# Mutating a minibinder against FliS

The target is flagellar protein FliS from Chrysiogenaceae.

Target sequence: MSARDPYSAYKQNEIQGASQGKLIILMYDGAIRFLKQACVYIEKKDINGAHENIMRAENILAELMNTLNMDAGEVADNLLRLYEFMLWHLIQANKDKDQQKVEEVISMLADLRGAWNQIVHGQAGELSKPEKSDKTTRADAPDAGEGGHKKLNISL

Starting binder: SRRERIEARIRAAQIYIGALEKILGRQQAYLAAGEDGPMDEATTKRLIQFVKDFRGSLKRLIAELRAL

Backbone model:
Amino acid sequence: MSARDPYSAYKQNEIQGASQGKLIILMYDGAIRFLKQACVYIEKKDINGAHENIMRAENILAELMNTLNMDAGEVADNLLRLYEFMLWHLIQANKDKDQQKVEEVISMLADLRGAWNQIVHGQAGELSKPEKSDKTTRADAPDAGEGGHKKLNISL
Amino acid sequence: SRRERIEARIRAAQIYIGALEKILGRQQAYLAAGEDGPMDEATTKRLIQFVKDFRGSLKRLIAELRAL
Repeated sequence: MSARDPYSAYKQNEIQGASQGKLIILMYDGAIRFLKQACVYIEKKDINGAHENIMRAENILAELMNTLNMDAGEVADNLLRLYEFMLWHLIQANKDKDQQKVEEVISMLADLRGAWNQIVHGQAGELSKPEKSDKTTRADAPDAGEGGHKKLNISL
Repeated sequence: SRRERIEARIRAAQIYIGALEKILGRQQAYLAAGEDGPMDEATTKRLIQFVKDFRGSLKRLIAELRAL
């Protein structure tokens, strides 16, 4: 994607948001994969395999929580509390090797992944502005994120 | 712009509410069928409270947008 004329500037902003959303989706997919693997280990009574895979999913949840923009409004605060709940649920599941609790978190992540996927693709393909305030003339250019370090800004 | 940020937060709240209500809907369907759903009662109540929190935030965001 090129960022040259005004059309390119709009695409740049969408790519930036989509890039952050794609990373979130990848984190969800990774957590789901680890938890599904943990269920396999629980069924085989492989305690170490289950522990390791649940821990990896716990780390991903913690990373999701750390990447939330703490300047965020109430929606981000609500999402943070939801992530905290899922993390605590996994900690209890890991303690007891409780496959049902692991599967509950898988289900929650799958639906939240669907929500994020809708946000990523809906924004790119549904650029509807309720009031069509076409005079967003100075929507401040997103800061040139300098440096390759990418920081998730999930202040939504 | 400020308007765009508020609108994005509104859309996100609506989408998260939808996802949580799907989870709760599946739990309710299990209970209606006489089965124990995949979630216990405490978890279900917690998710219901999350929906209320998101809906409260959505209401306040809509009010902010109207004040612009």

All structures and binding outcomes here are computed predictions, with no measurements behind them.

## Step 1: S1E/M39K/F54L

In the binder, Ser1 has no steady contact, while Met39 and Phe54 on helix 2 rest against target Glu104 and Asn78, respectively. Does S1E/M39K/F54L loosen the binder's hold?

Prediction: Yes, greatly, so the starting design remains the parent, the best design so far. No reliable bound arrangement emerges, and no single mutation can be blamed.

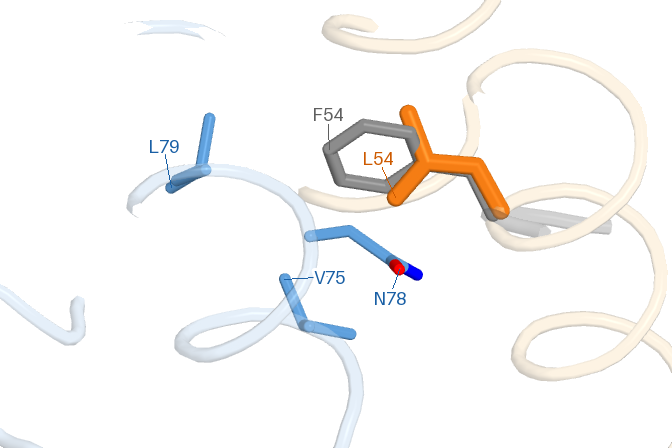
F54L beside target Val75, Asn78 and Leu79, with the old side chain gray, the new one orange and target residues blue. These views use one predicted model apiece and draw its polar contacts as dashes; only those that persist from model to model count as bonds in the text.

## Step 2: Y30R

Binder Tyr30, on helix 1, has no lasting contact. Assume Y30R is introduced: does binding drop?

Prediction: No, it rises sharply, and this becomes the parent. Arg30 grazes target Glu104, while binder Pro38 and Met39 gain contacts with target Glu104 and Met108, respectively. A positive charge probably suits this acidic spot.

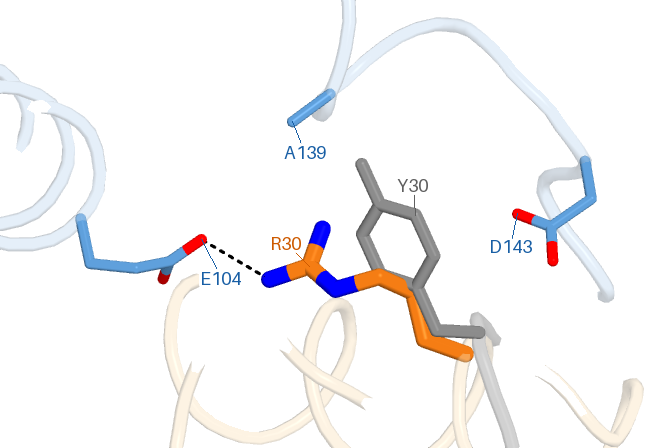
Y30R near target Glu104, with the old binder overlaid on the new pose.

## Step 3: R30L/F54L

Binder Arg30 brushes target Glu104, and Phe54 lies against target Asn78 and Leu79. In which direction does R30L/F54L push binding?

Prediction: Steeply downward; the parent stays. The binder cannot be placed reliably. F54L has now appeared in two large losses, suggesting that the ring matters, though losing Arg30 may also contribute.

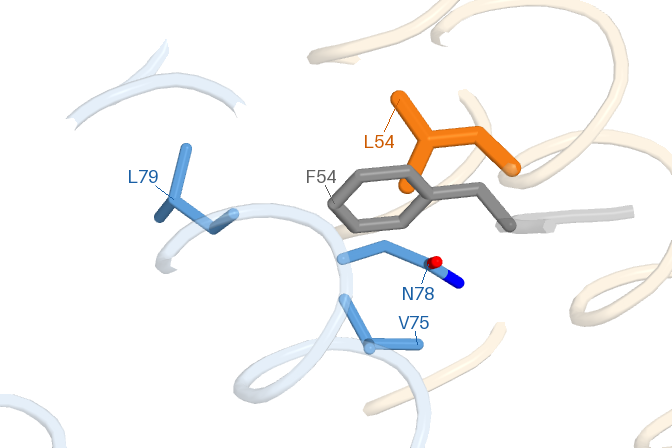
F54L beside target Val75, Asn78 and Leu79.

## Step 4: Y16L/F50I

Binder Tyr16, on helix 1, touches target Leu79 and Leu112 and hydrogen-bonds to Trp116. Binder Phe50, on helix 2, meets target Arg81, Leu82 and Phe85. Would Y16L/F50I help or hurt?

Prediction: Help, and both mutations carry forward. Leu16 meets target Ile119, and Ile50 keeps target Leu82 and Phe85. The binder shifts, bringing its Ala12 against target Ile119 and its Met39 and Leu47 against target Phe85. Smaller nonpolar side chains may let their neighbours settle closer.

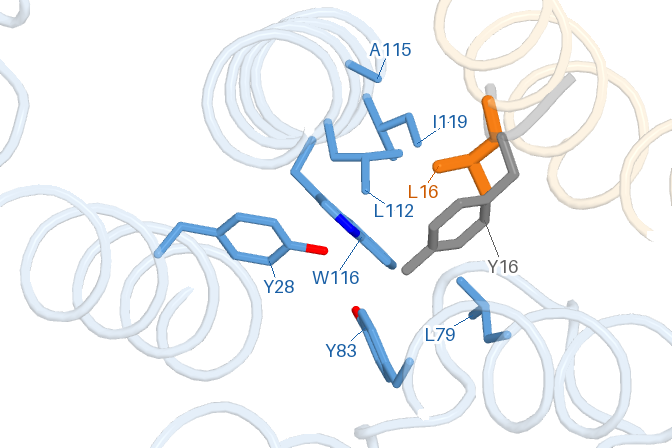
Y16L among target Leu79, Leu112, Trp116 and Ile119.

## Step 5: R5V/Q49T/F54W

Binder Arg5 touches target Ala3, Gln49 has no steady partner, and Phe54 meets target Asn78 and Leu79. Does R5V/Q49T/F54W weaken the hold?

Prediction: Yes, severely, and the parent is kept. No dependable pose is found. Tryptophan may be too bulky at position 54, although its effect is not isolated.

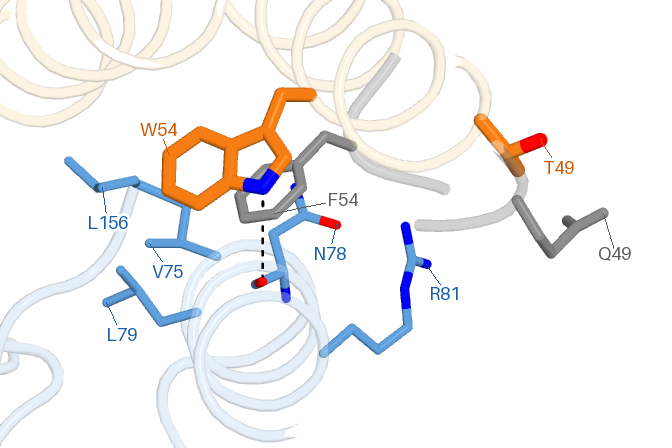
F54W and Q49T near target Asn78, Leu79 and Arg81.

## Step 6: E4I/R60A

Binder Glu4 has no steady contact, while Arg60 on helix 2 forms a salt bridge with target Glu74. With E4I/R60A, is binding expected to fall?

Prediction: Yes, a long way, so neither mutation is kept. Neither new residue engages the target, and binder Pro38 leaves target Gln100. The lost salt bridge is the likeliest cause.

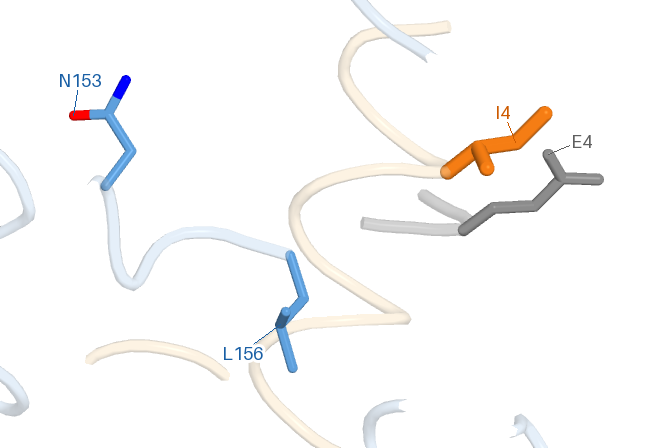
E4I near target Asn153 and Leu156.

## Step 7: L61M

Binder Leu61, on helix 2, only just reaches target Val75. Which way does L61M move binding?

Prediction: Hardly at all; the parent stands. Methionine rests more fully against target Val75, but this extra nonpolar contact apparently adds little.

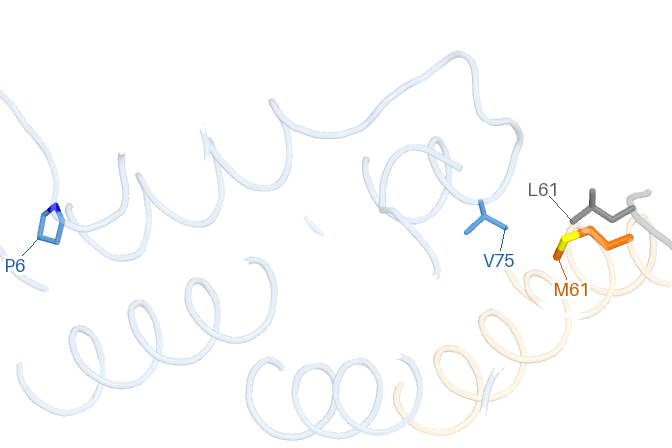
L61M beside target Pro6 and Val75.

## Step 8: M39L/I50L/F54Q

Binder Met39 touches target Phe85, Glu104 and Met108; Ile50 meets target Leu82 and Phe85; Phe54 covers target Asn78 and Leu79. Would M39L/I50L/F54Q help or hurt?

Prediction: Hurt badly, leaving the parent in place. There is no trustworthy pose to inspect. Polar glutamine plausibly substitutes poorly for a ring beside target Leu79, but the other mutations may share the blame.

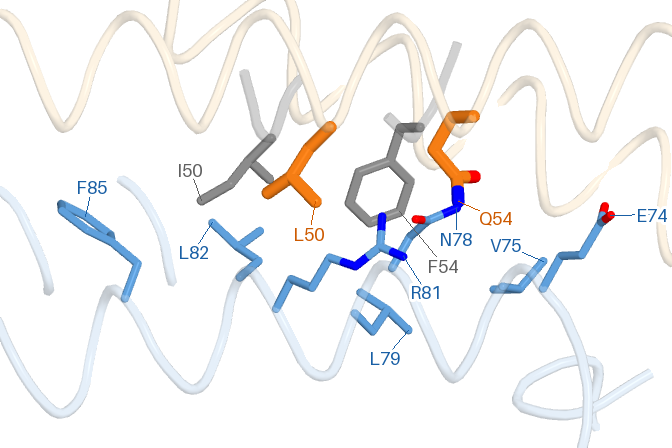
I50L and F54Q near target Asn78, Leu79, Leu82 and Phe85.

## Step 9: Q28E

Binder Gln28, on helix 1, makes no steady target contact. Does Q28E reduce the hold?

Prediction: Yes, so it is dropped. Glu28 also lacks a partner, while binder Leu16 gains contact with target Leu79. These contacts do not explain the loss.

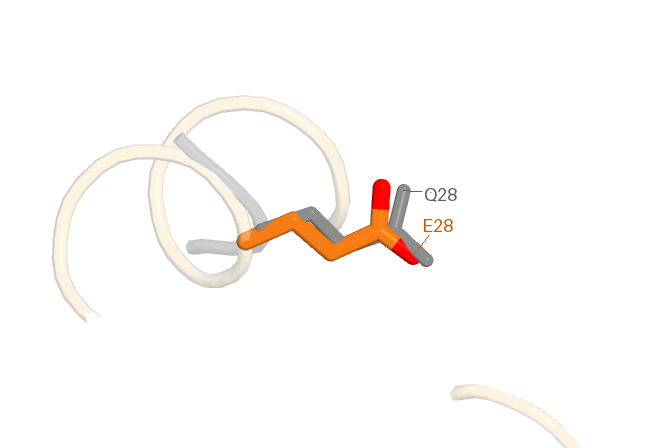
Q28E, with no target residue close enough to draw.

## Step 10: R9S/S57H

Binder Arg9 skims target Arg4, Ala72 and Leu156, while Ser57 on helix 2 hydrogen-bonds to target Glu74 and Asn78. Assume R9S/S57H is made: does binding drop?

Prediction: Yes, and the parent stays. Ser9 hydrogen-bonds to the backbone of target Leu156. His57 bonds to target Glu74 and touches Val75 but loses Asn78, and binder Arg60 stops packing against target Glu74. The larger histidine may disturb this polar cluster.

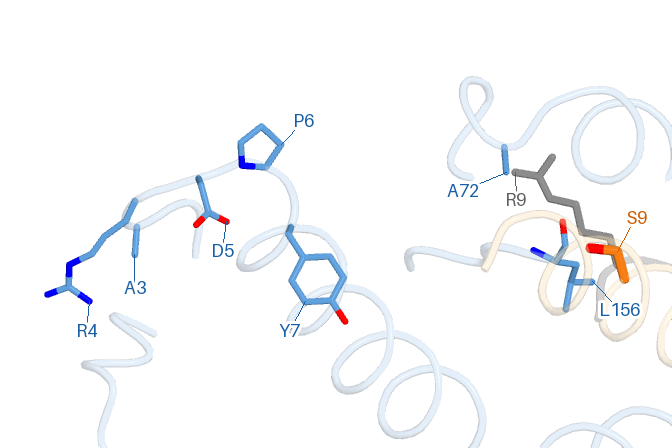
R9S near target Arg4, Ala72 and Leu156.

## Step 11: G37S/I50R

Gly37, in the binder's loop, grazes target Gln100, and Ile50 sits against target Leu82 and Phe85. In which direction does G37S/I50R push binding?

Prediction: Far downward, so both are discarded. The pose shifts, with Ser37 brushing target Phe85 and Arg50 pairing with target Asp77. That salt bridge seems a poor trade for hydrophobic packing.

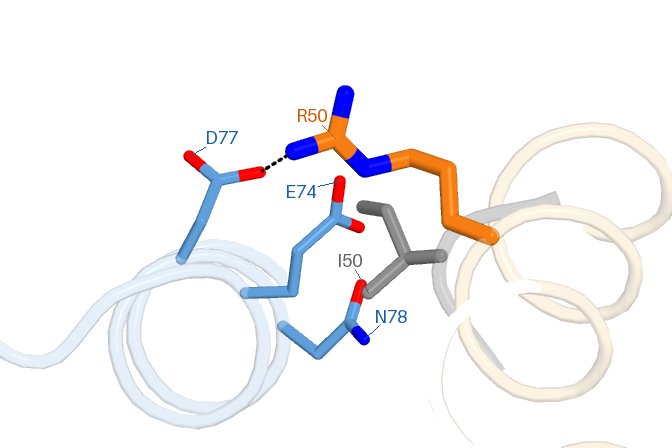
I50R near target Glu74, Asp77 and Asn78, with the old binder overlaid on the new pose.

## Step 12: L16S/S57M

Binder Leu16 contacts target Ile119, and Ser57 hydrogen-bonds to target Glu74 and Asn78. Would L16S/S57M help or hurt?

Prediction: Hurt greatly; the parent is unchanged. No convincing complex forms. Either swap could be responsible, since serine gives up nonpolar surface and methionine gives up a hydrogen-bonding hydroxyl.

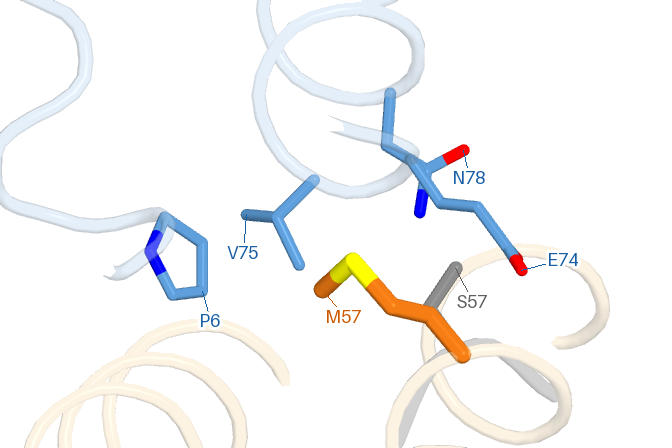
S57M near target Glu74, Val75 and Asn78, with the variant overlaid on the parent's pose.

## Step 13: R11Q/T44N/R55I

Binder Arg11 on helix 1, and Thr44 and Arg55 on helix 2, all lack steady contacts. Does R11Q/T44N/R55I loosen the hold?

Prediction: No, it becomes firmer, giving a new parent. Of the three, only Gln11 reaches the target, lightly, at Gln123. Binder Lys22, Arg30 and Thr43 now press against target Asp111, Glu104 and Trp88, respectively, while binder Leu16, Leu20 and Pro38 lose contacts. The benefit may come from this repositioning, with no one mutation clearly responsible.

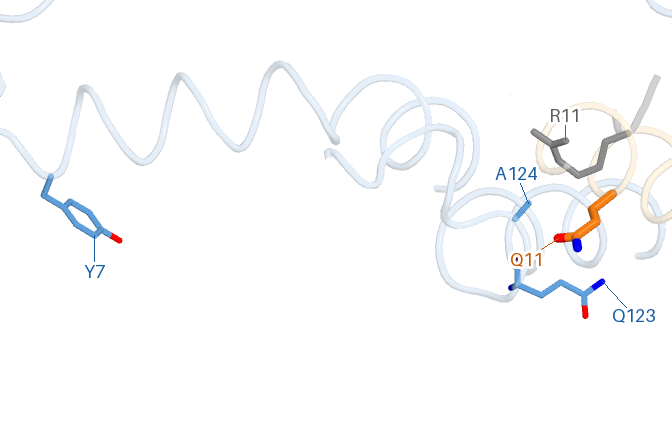
R11Q near target Tyr7, Gln123 and Ala124.

## Step 14: G25S

Binder Gly25, on helix 1, has no target partner. If G25S is introduced, does binding fall?

Prediction: No, it stays about level, and the parent is retained. Ser25 also makes no steady contact, and binder Arg30 loses its packing against target Glu104 at little apparent cost.

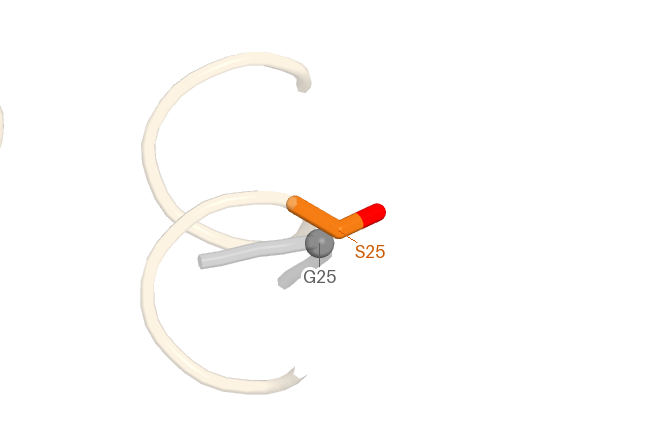
G25S, with no target residue near enough to show.

## Step 15: Q27N/M39E

Binder Gln27 has no steady contact, and Met39 now leans on target His89. Which way does Q27N/M39E push binding?

Prediction: Upward, and the pair joins the parent. Neither new residue holds the target directly, but binder Asp40 gains a salt bridge with target Lys101, which may explain the gain.

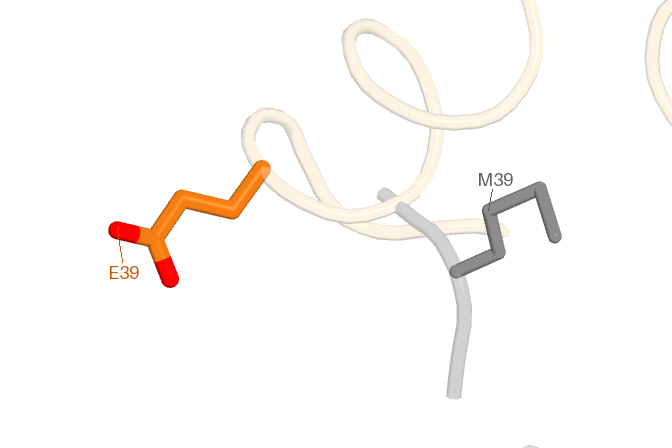
M39E, with the old binder overlaid on the new pose and no target residue close enough to draw.

## Step 16: R46Q/S57T

Binder Arg46 brushes target Trp88, while Ser57 touches target Glu74 and hydrogen-bonds to Asn78. Would R46Q/S57T help or hurt?

Prediction: Neither, really, so the parent stays. Gln46 has no steady contact. Thr57 keeps the bond to target Asn78 and adds contact with Val75, suggesting that either small hydroxyl side chain serves.

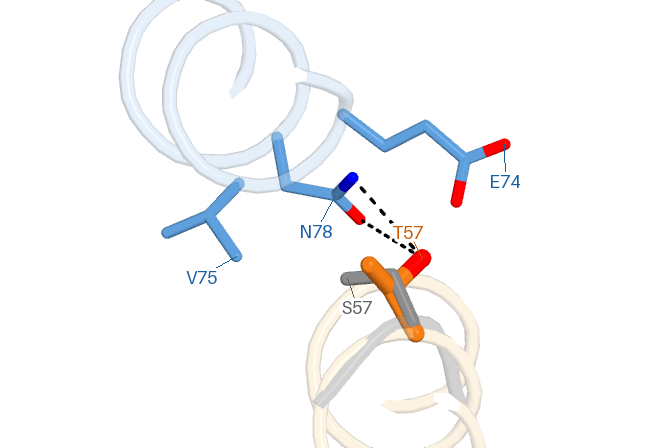
S57T beside target Glu74, Val75 and Asn78.

## Step 17: R5E/R9E

Early in binder helix 1, Arg5 grazes target Glu126, and Arg9 skims target Ser155 and Leu156. Does R5E/R9E weaken the hold?

Prediction: No, it is about the same, and the parent remains. Glu5 has no steady partner, and Glu9 meets target Lys151. Tolerance of both charge reversals suggests that these contacts are peripheral.

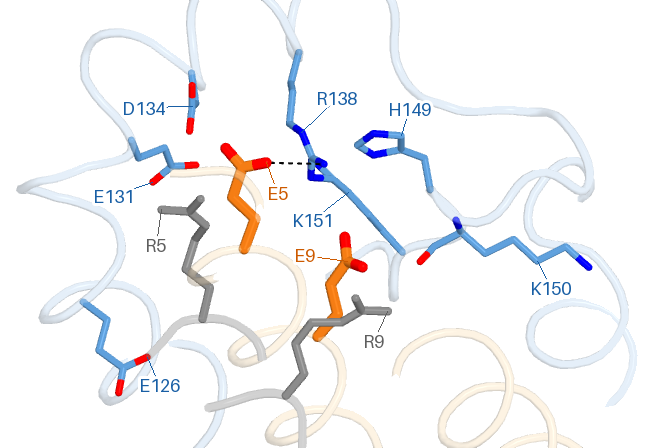
R9E and R5E near target Glu126 and Lys151.

## Step 18: R5K/D53V

Binder Arg5 lightly touches target Glu126, and Asp53 on helix 2 forms a salt bridge with target Arg81. Assume R5K/D53V is introduced: does binding drop?

Prediction: No, it stays roughly level, and the parent is kept. Lys5 makes no steady contact, and Val53 just reaches target Asn78. This salt bridge appears dispensable.

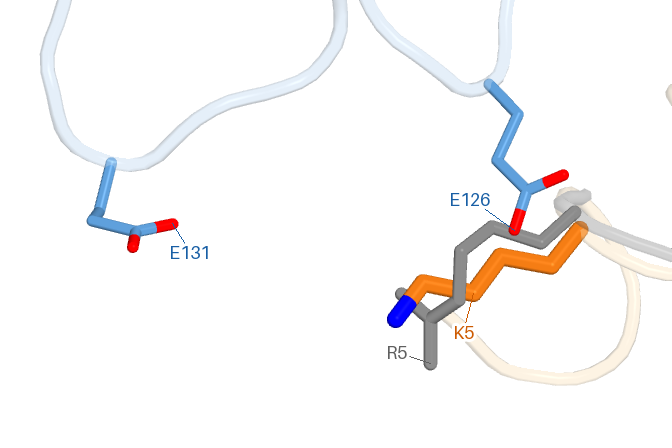
R5K near target Glu126 and Glu131.

## What the predictions favor

The best design comes from step 15, carries R11Q/Y16L/Q27N/Y30R/M39E/T44N/F50I/R55I, and is predicted to bind far better than the start.

Final binder: SRRERIEARIQAAQILIGALEKILGRNQARLAAGEDGPEDEATNKRLIQIVKDFIGSLKRLIAELRAL

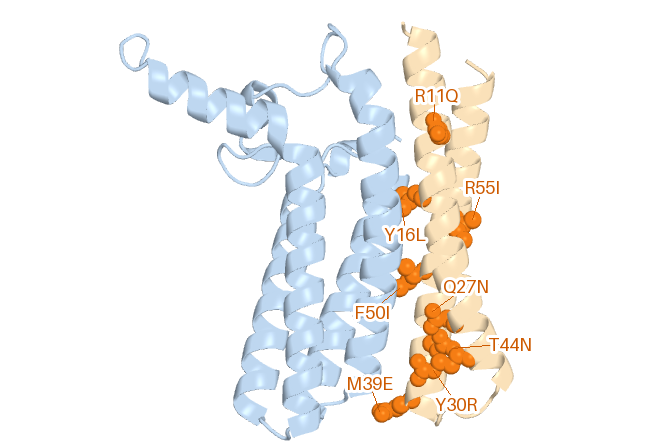
The final complex, with the target pale blue, the binder pale orange and mutated side chains as orange spheres.

The predictions favor a nonpolar core. On helix 2, binder Leu47, Ile50 and Phe54 cover target Leu79, Leu82, Phe85 and Met108. On helix 1, binder Ala12, Ile15 and Ile23 meet target Met108, Ala115 and Ile119. Leucine at 16 and isoleucine at 50, tested together, are preferred to the original aromatics.

Around this core, the models favor complementary charges: binder Arg26, Arg30, Asp40 and Arg60 pair with target Asp111, Glu104, Lys101 and Glu74, respectively. Only Arg30 has its benefit isolated by a single mutation. Binder position 57 appears to suit serine or threonine, hydrogen-bonded to target Asn78.

The predictions argue against replacing binder Phe54, removing Arg60, or placing a charge at 50, serine at 16 or a bulky residue at 57, though each of these was tested alongside other mutations. Glutamate at binder position 28 is disfavored on its own, even without a steady target contact.